Side-chain replacements in a minibinder against Pseudomonas structural protein P5

The binder covers a surface of Pseudomonas structural protein P5 made mostly of loops near the start of the target chain, with short strands among them and helices at the margins. Much of this surface is polar or charged, but it also includes a nonpolar patch of isoleucine and proline side chains.

The target sequence, which may be one domain of the protein: MTQSQPRGIRNRNPGNIDYNSRNDWQGQIGKEPGGRFAIFDTPENGIRALGKLLINYRGKDGMPGVGGKGIDTVLETINRWAPSNENDTQAYATAVAKRIGVRTTDPIDIRHPPTLKGMVLGIIVHENGGNPYAPAIIDEGVRRALA

The starting design, a minibinder of 94 residues: DPEVVEEVSDEEDTGGKVTLKDLADVVGMYVKGKRRFRRQMAAFARKLASGSVGEAERARLIAAREQTVRDFPHQVRSAIALYREALATYRAQQ

The predicted pose of the binder on its target:
């Protein structure tokens, strides 16, 4: 029997980043035909895009009373990344924060490589039901995002 | 020249149906990808020709250029595969 892959894995877009015609992501080859998600040429570039998007959040408005100025905690990041009801957002943020080894409201430096890697892995697992990628693929995608 | 990041989709819902616009967009993104590759290679050449580039910066630029060259054939093959798959789906819908 053939197992179907999660959409994000098929698209090499493990963050399930929406296609927008204004975006010019490195390695983006287009949009999922008949759908709305971006498609990347390699997983490393899809992971790069996810990392870049998370880094771009740092200059955005955060949650009042959480962390410092701007988005600088796991909770704020997940709230921006995948807004949902408070309980679902808290559960998602808690799972990601645990992977990193911080509390959801601890200030973080998203550009710190272990922190970005943990954030990316947490999102990949949550969005796709697991991480199918070898460590070298994750590391290269994260390196590209920080470059 | 920072990447533009729009988080919200600008695509209309076609209910999973592959359209002629989808096919045209795949070709357009391939052409855009070739342009980006050429711009990147030209920028590497200009920076590496500069007399003021230090050893660490030179090494970084060479590594980035090598990555760009390694990635481009993958981009080409993936775009061709995407087009073939989209075309087959489009034809099956007719």
């Amino acid at each position: 029997m053939t197992q179907s892959q999660p959409r994000g894995i098929r698209n090499r877009n493990p963050g399930n980043i929406d296609y927008n015609s204004r975006n010019d992501w490195q390695g983006q080859i287009g949009k999922e035909p008949g759908g709305r998600f971006a498609i990347f040429d390699t997983p490393e570039n899809g992971i790069r895009a996810l990392g870049k998007l998370l880094i771009n959040y740092r200059g955005k408005d955060g949650m009042p009373g959480v962390g410092g100025k701007g988005i600088d905690t796991v909770l704020e990041t997940i709230n921006r990344w995948a807004p949902s009801n408070e309980n679902d957002t808290q559960a998602y943020a808690t799972a990601v924060a645990k992977r990193i080894g911080v509390r959801t409201t601890d200030p973080i430096d998203i550009r710190h490589p272990p922190t970005l890697k943990g954030m990316v892995l947490g999102i990949i697992v949550h969005e796709n039901g697991g991480n199918p990628y070898a460590p070298a693929i994750i590391d290269e995608g994260v390196r590209r995002a920080l470059a | 020249d920072p990447e533009v990041v729009e988080e919200v989709s600008d695509e209309e819902d076609t209910g999973g149906k592959v359209t002629l616009k989808d096919l045209a967009d795949v070709v357009g993104m391939y052409v855009k990808g070739k342009r980006r590759f050429r711009r990147q290679m030209a920028a590497f050449a200009r920076k590496l020709a500069s007399g003021s580039v230090g050893e660490a910066e030179r090494a970084r630029l060479i590594a980035a250029r090598e990555q760009t060259v390694r990635d481009f054939p993958h981009q080409v093959r993936s775009a061709i595969a995407l087009y073939r798959e989209a075309l087959a789906t489009y034809r099956a819908q007719q």

The binder's N-terminal loop runs along target residues D18 to Q26. Its first helix lies by target D24 and Q28 to G34, and its second helix covers the patch formed by target I29, P33 and I39. All structures and changes in binding described here are computed, and none is measured. Each variant is made from and compared with the reference, the best design so far, which at first is the starting design.

When introduced together into this binder, D10L and E11L are predicted to impair binding. In the reference, binder D10 hydrogen-bonds to the backbone and side chain of target S21, while binder E11 rests against target Y19 and K31. Leucine side chains cannot form hydrogen bonds, which may make them a poor match for this polar site. The variant cannot be placed reliably on the target, so its contacts are unknown.

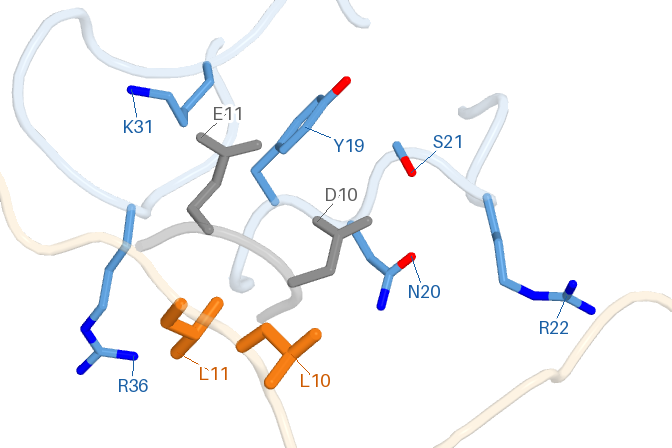
D10L and E11L, with the variant laid onto the earlier design's pose, showing old side chains in gray, new ones in orange and target Y19, N20, S21, R22, K31 and R36 in blue. Here and below, any dashes link polar atoms that lie close in one sampled model; the discussion ignores those that don't recur across predictions.

Introduced into the binder, D10Y and L82I give a lower predicted affinity. Again the model finds no dependable binding position. Tyrosine removes the small carboxylate that bonds to target S21, and isoleucine reshapes a second-helix side chain that lies on target I29, P33 and I39. Both variants that replace binder D10 fare worse, hinting that the aspartate matters, though neither isolates it.

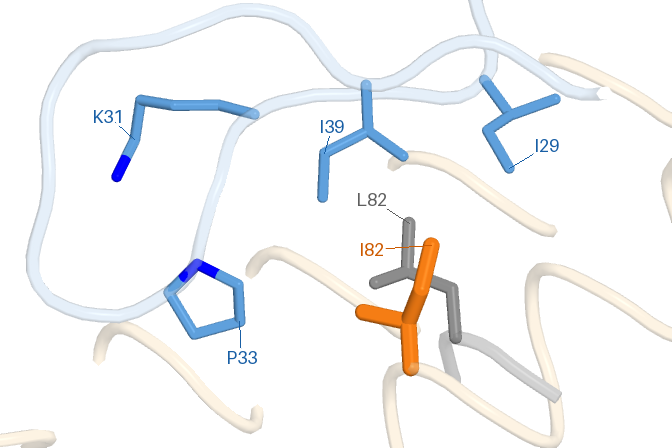
L82I with target I29, K31, P33 and I39.

The predicted consequence of K17L with M29A is stronger binding. Binder loop residue 17 only grazes target G34, whether lysine or leucine. In the first helix, M29 lies across target Q28, I29 and G30, whereas alanine hardly reaches the last two. Binder D13 gains contact with target G35 and R36, and binder G15 forms a backbone hydrogen bond with target G34, although binder V4 leaves target R22. Less bulk at position 29 may let the binder settle differently, but the credit belongs to the pair. Both replacements enter the reference.

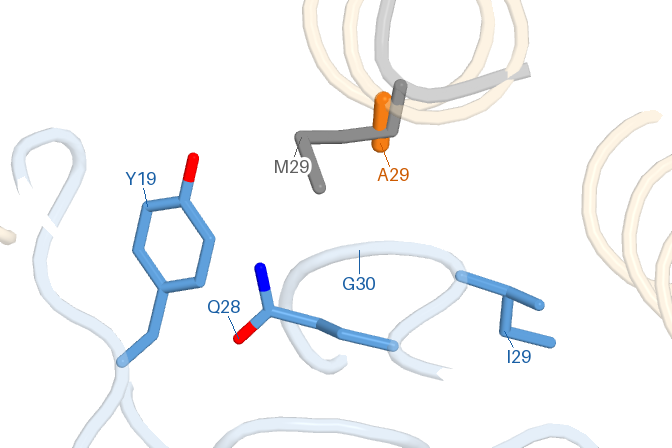
M29A with target Y19, Q28, I29 and G30.

When made in this new reference, L17Q and D71Y impair modelled binding. Binder Q17 stays at the fringe of target G34. In the second helix, position 71 trades its salt bridge with target R144 for packing and hydrogen bonds with target D41 and T42. The recently gained contacts of binder D13 and G15 also disappear. These losses may outweigh what the tyrosine adds, and neither replacement is kept.

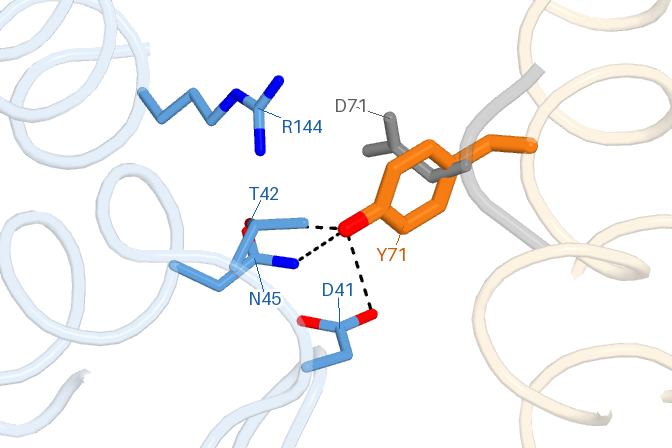
D71Y with target D41, T42, N45 and R144.

Introduced into the binder, G54S leaves the computed affinity about the same. This loop position makes no lasting contact with the target as glycine or serine, so the added hydroxyl presumably has nothing there to engage. The reference keeps G54.

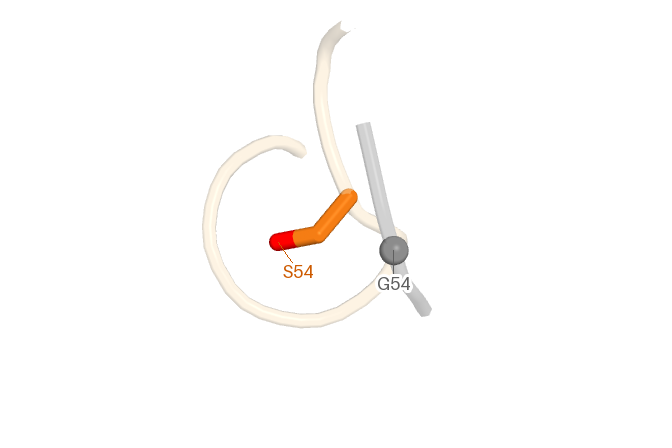
G54S, with no target residue near enough to be drawn.

The expected consequence of A86L is strengthened binding. Both side chains sit against target P33 from the second helix, and the larger leucine probably covers the nonpolar proline ring more fully. Elsewhere, binder V4, D25 and A29 gain packing with target N23, Y19 and I29, respectively, while binder E7 loses its packing with target Y57 and binder D13 leaves target G35 and R36. A86L is carried forward.

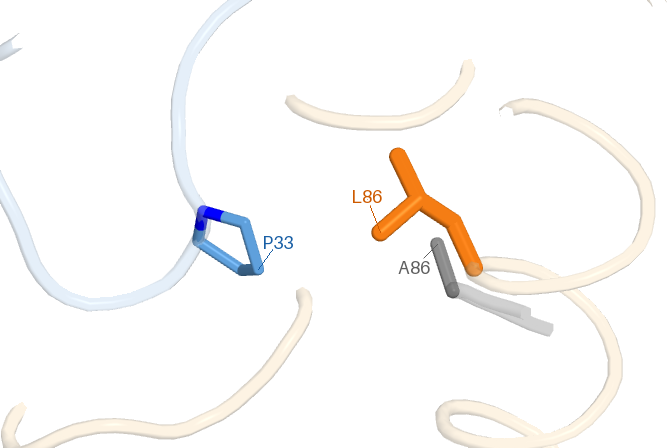
A86L with target P33.

When introduced into this binder, E6Q has no appreciable effect on predicted binding. Either loop residue touches target N20 and hydrogen-bonds to target N23 through its own backbone. Neither interaction needs a negative charge, which may explain the tolerance. The reference retains E6.

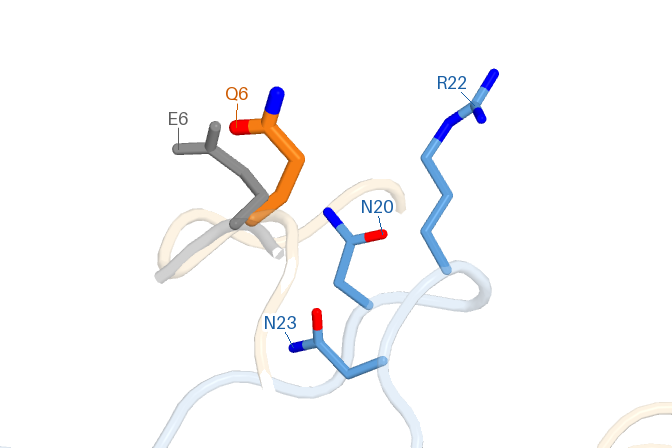
E6Q with target N20, R22 and N23.

Introduced together, K32N and A79V give a predicted affinity that is severely compromised. From the first helix, K32 hydrogen-bonds to the backbone of target S21 and N23 and leans on target D24, whereas the shorter asparagine holds no stable contact. In the second helix, valine meets target I29 as alanine does. Binder D25 also loses its packing with target Y19. Losing the lysine's reach is a plausible cause, but valine, which branches close to the backbone and is less suited to helices, may contribute. Neither is adopted.

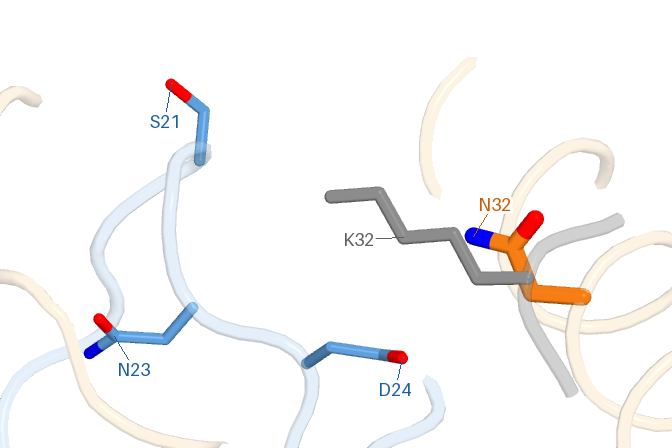
K32N with target S21, N23 and D24.

The modelled consequence of E11K with L17G is weakened binding. Binder K11 does not maintain the glutamate's contacts with target Y19 and K31, and binder G17 still only brushes target G34. Packing of binder V4 with target N23, and of binder K32 with target D24, is also lost. Glycine may loosen the loop, but its effect cannot be separated from that of the lysine. The reference is unchanged.

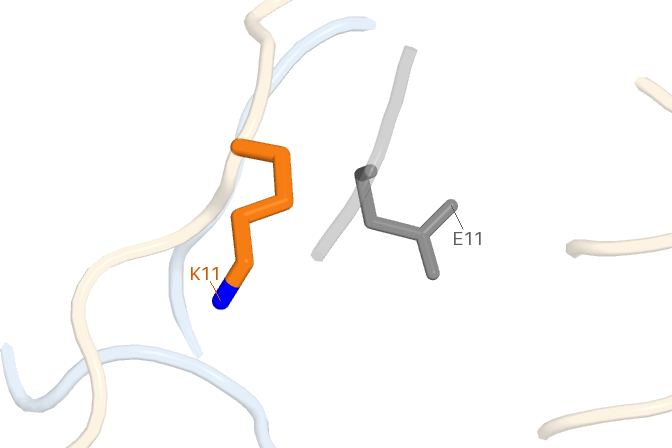
E11K, with the old binder laid onto the new pose and no target residue near enough to be drawn.

When introduced alone, E11R is predicted to improve binding. Arginine keeps the contacts with target Y19 and K31, and nearby binder T14 gains a backbone hydrogen bond with target G34. Lysine carries the same charge yet loses these side-chain contacts in the preceding variant, so the flat guanidinium group of arginine may suit the surface around target Y19 better. That comparison is clouded by the accompanying L17G. E11R joins the reference.

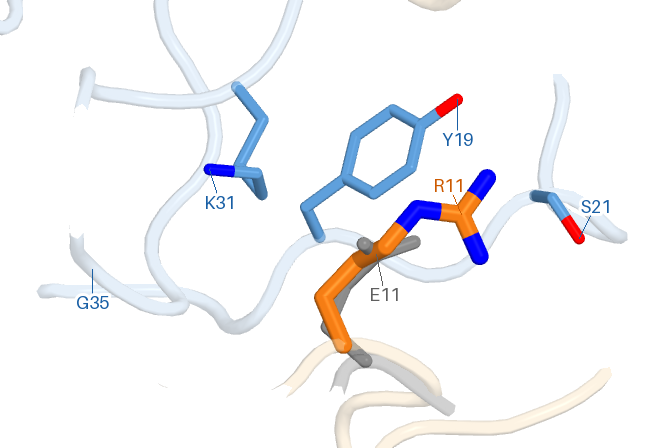
E11R with target Y19, S21, K31 and G35.

Introduced into the first helix, A29Y and R36N give a much lower computed affinity. Where alanine touches only target I29, tyrosine also meets target Y19 and Q28 and hydrogen-bonds to target Q28 and the backbone of S21 and N23. Binder R36 lies on target Q26, close to the like charge of target R48, while N36 instead hydrogen-bonds to target D24. These changes look attractive locally, but binder E7 loses its hydrogen bond to target Y57, binder K32 its bond to target N23, and binder R39 its salt bridge with target D24. The tyrosine may intrude on the site used by binder K32, although R36N could share the blame. Both are discarded.

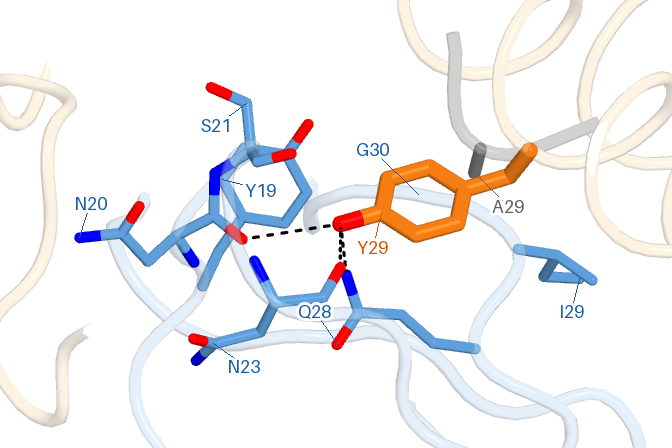
A29Y with target Y19, N20, S21, N23, Q28, I29 and G30.

The predicted consequence of K32Y is weaker binding. Tyrosine lies against target D24 but gives up the hydrogen bonds to the backbone of target S21 and N23. Contacts along the N-terminal loop also shift, with binder E3 losing its backbone bond to target D24. This single replacement supports the idea that a long, flexible side chain ending in an amine suits the backbone carbonyls of this target loop. K32 stays.

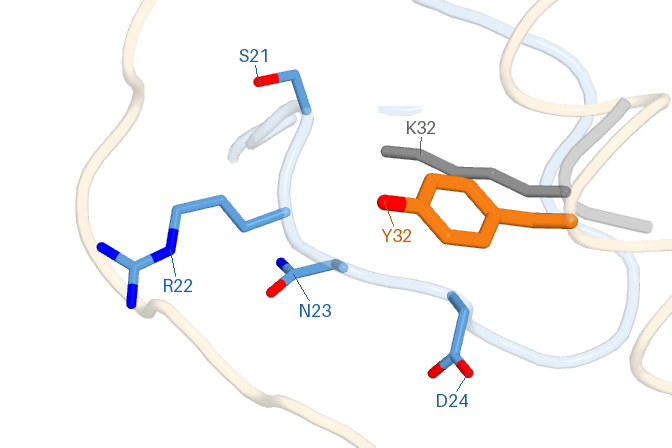
K32Y with target S21, R22, N23 and D24.

When introduced into this binder, V5Y and D71W are expected to impair binding greatly. In the N-terminal loop, tyrosine keeps valine's contacts with target R22 and N23 and adds target N20. Binder position 71 by now scarcely reaches target R144, as either aspartate or tryptophan. Binder E3 loses its backbone bond to target D24, and binder V4 leaves target N23 and L53. The tyrosine may displace its neighbours, but the contacts do not clearly explain so large a decline. The reference stands.

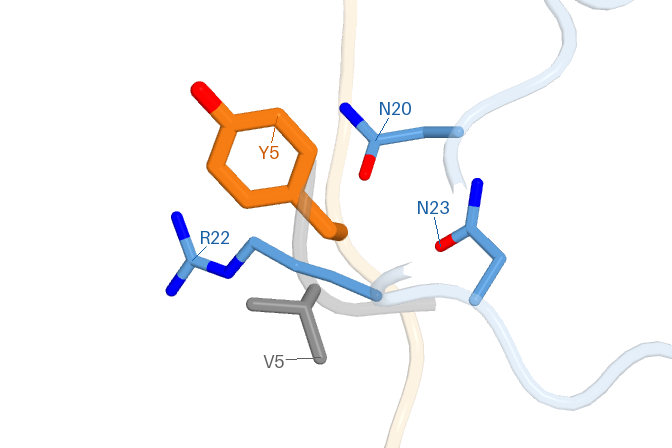
V5Y with target N20, R22 and N23.

Introduced as a pair, A29E and K32E give a reduced predicted affinity. Binder E29 keeps contact with target I29 and adds packing and hydrogen bonds with target Y19 and Q28, while binder D25 loses its own bond to that tyrosine. Binder E32 finds no steady partner, as might be expected of a carboxylate near backbone carbonyls and target D24. The bond between binder T14 and target G34 also goes. Removing the lysine could account for the result, leaving the effect of A29E uncertain. Neither replacement is retained.

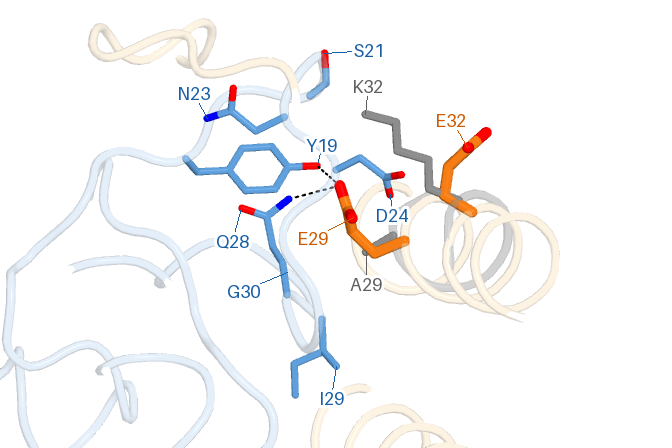
A29E and K32E with target Y19, S21, N23, D24, Q28, I29 and G30.

The computed consequence of L86W is greatly weakened binding. Leucine touches only target P33, whereas tryptophan also spreads over target K31, E32 and I39. Further back along the same helix, binder H74 loses contact with target D41 and binder Q75 with target G27. The bulky indole may shift the helix out of its seat, which suggests that the benefit of size at position 86 has a limit. L86 is kept.

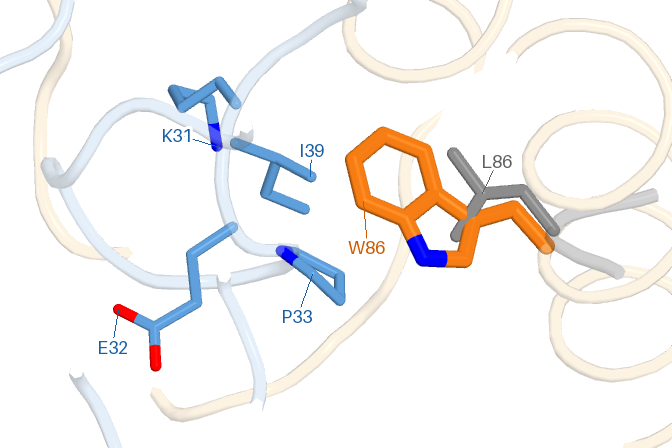
L86W with target K31, E32, P33 and I39.

The best design overall carries E11R, K17L, M29A and A86L. It is predicted to bind far better than the starting design, and its interface is modelled with confidence.

Its sequence is: DPEVVEEVSDREDTGGLVTLKDLADVVGAYVKGKRRFRRQMAAFARKLASGSVGEAERARLIAAREQTVRDFPHQVRSAIALYRELLATYRAQQ

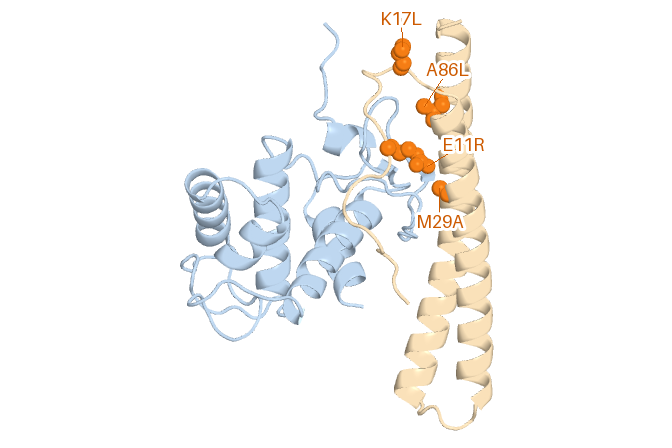
The whole final complex, with the target in pale blue, the binder in pale orange and the side chains that differ from the start as orange spheres.

Against this target, the predictions favor an extended binder loop that hydrogen-bonds through its backbone to target D18, N20, N23, D24 and G34. In the best design, binder E3 and E7 pair with target R48 and R80, although neither is tested by replacement. Aspartate appears worth keeping at binder position 10, beside target S21, and arginine is preferred at 11, against target Y19 and K31. Binder position 6 tolerates glutamine, and position 54, away from the interface, tolerates serine.

In the binder's helices, the clearest predicted preferences are lysine at 32, to reach the backbone of target S21 and N23, and a medium-sized nonpolar side chain at 86, where leucine on target P33 outperforms both alanine and tryptophan. Binder A29, A79 and L82 cover the rest of the nonpolar patch, though the evidence for them, as for L17, comes only from paired replacements. The predictions argue against removing the polar contacts of binder D10 and K32, and against adding bulk merely to touch more of the target. Every variant here that introduces tyrosine or tryptophan fares worse, often gaining local contacts while losing established ones elsewhere.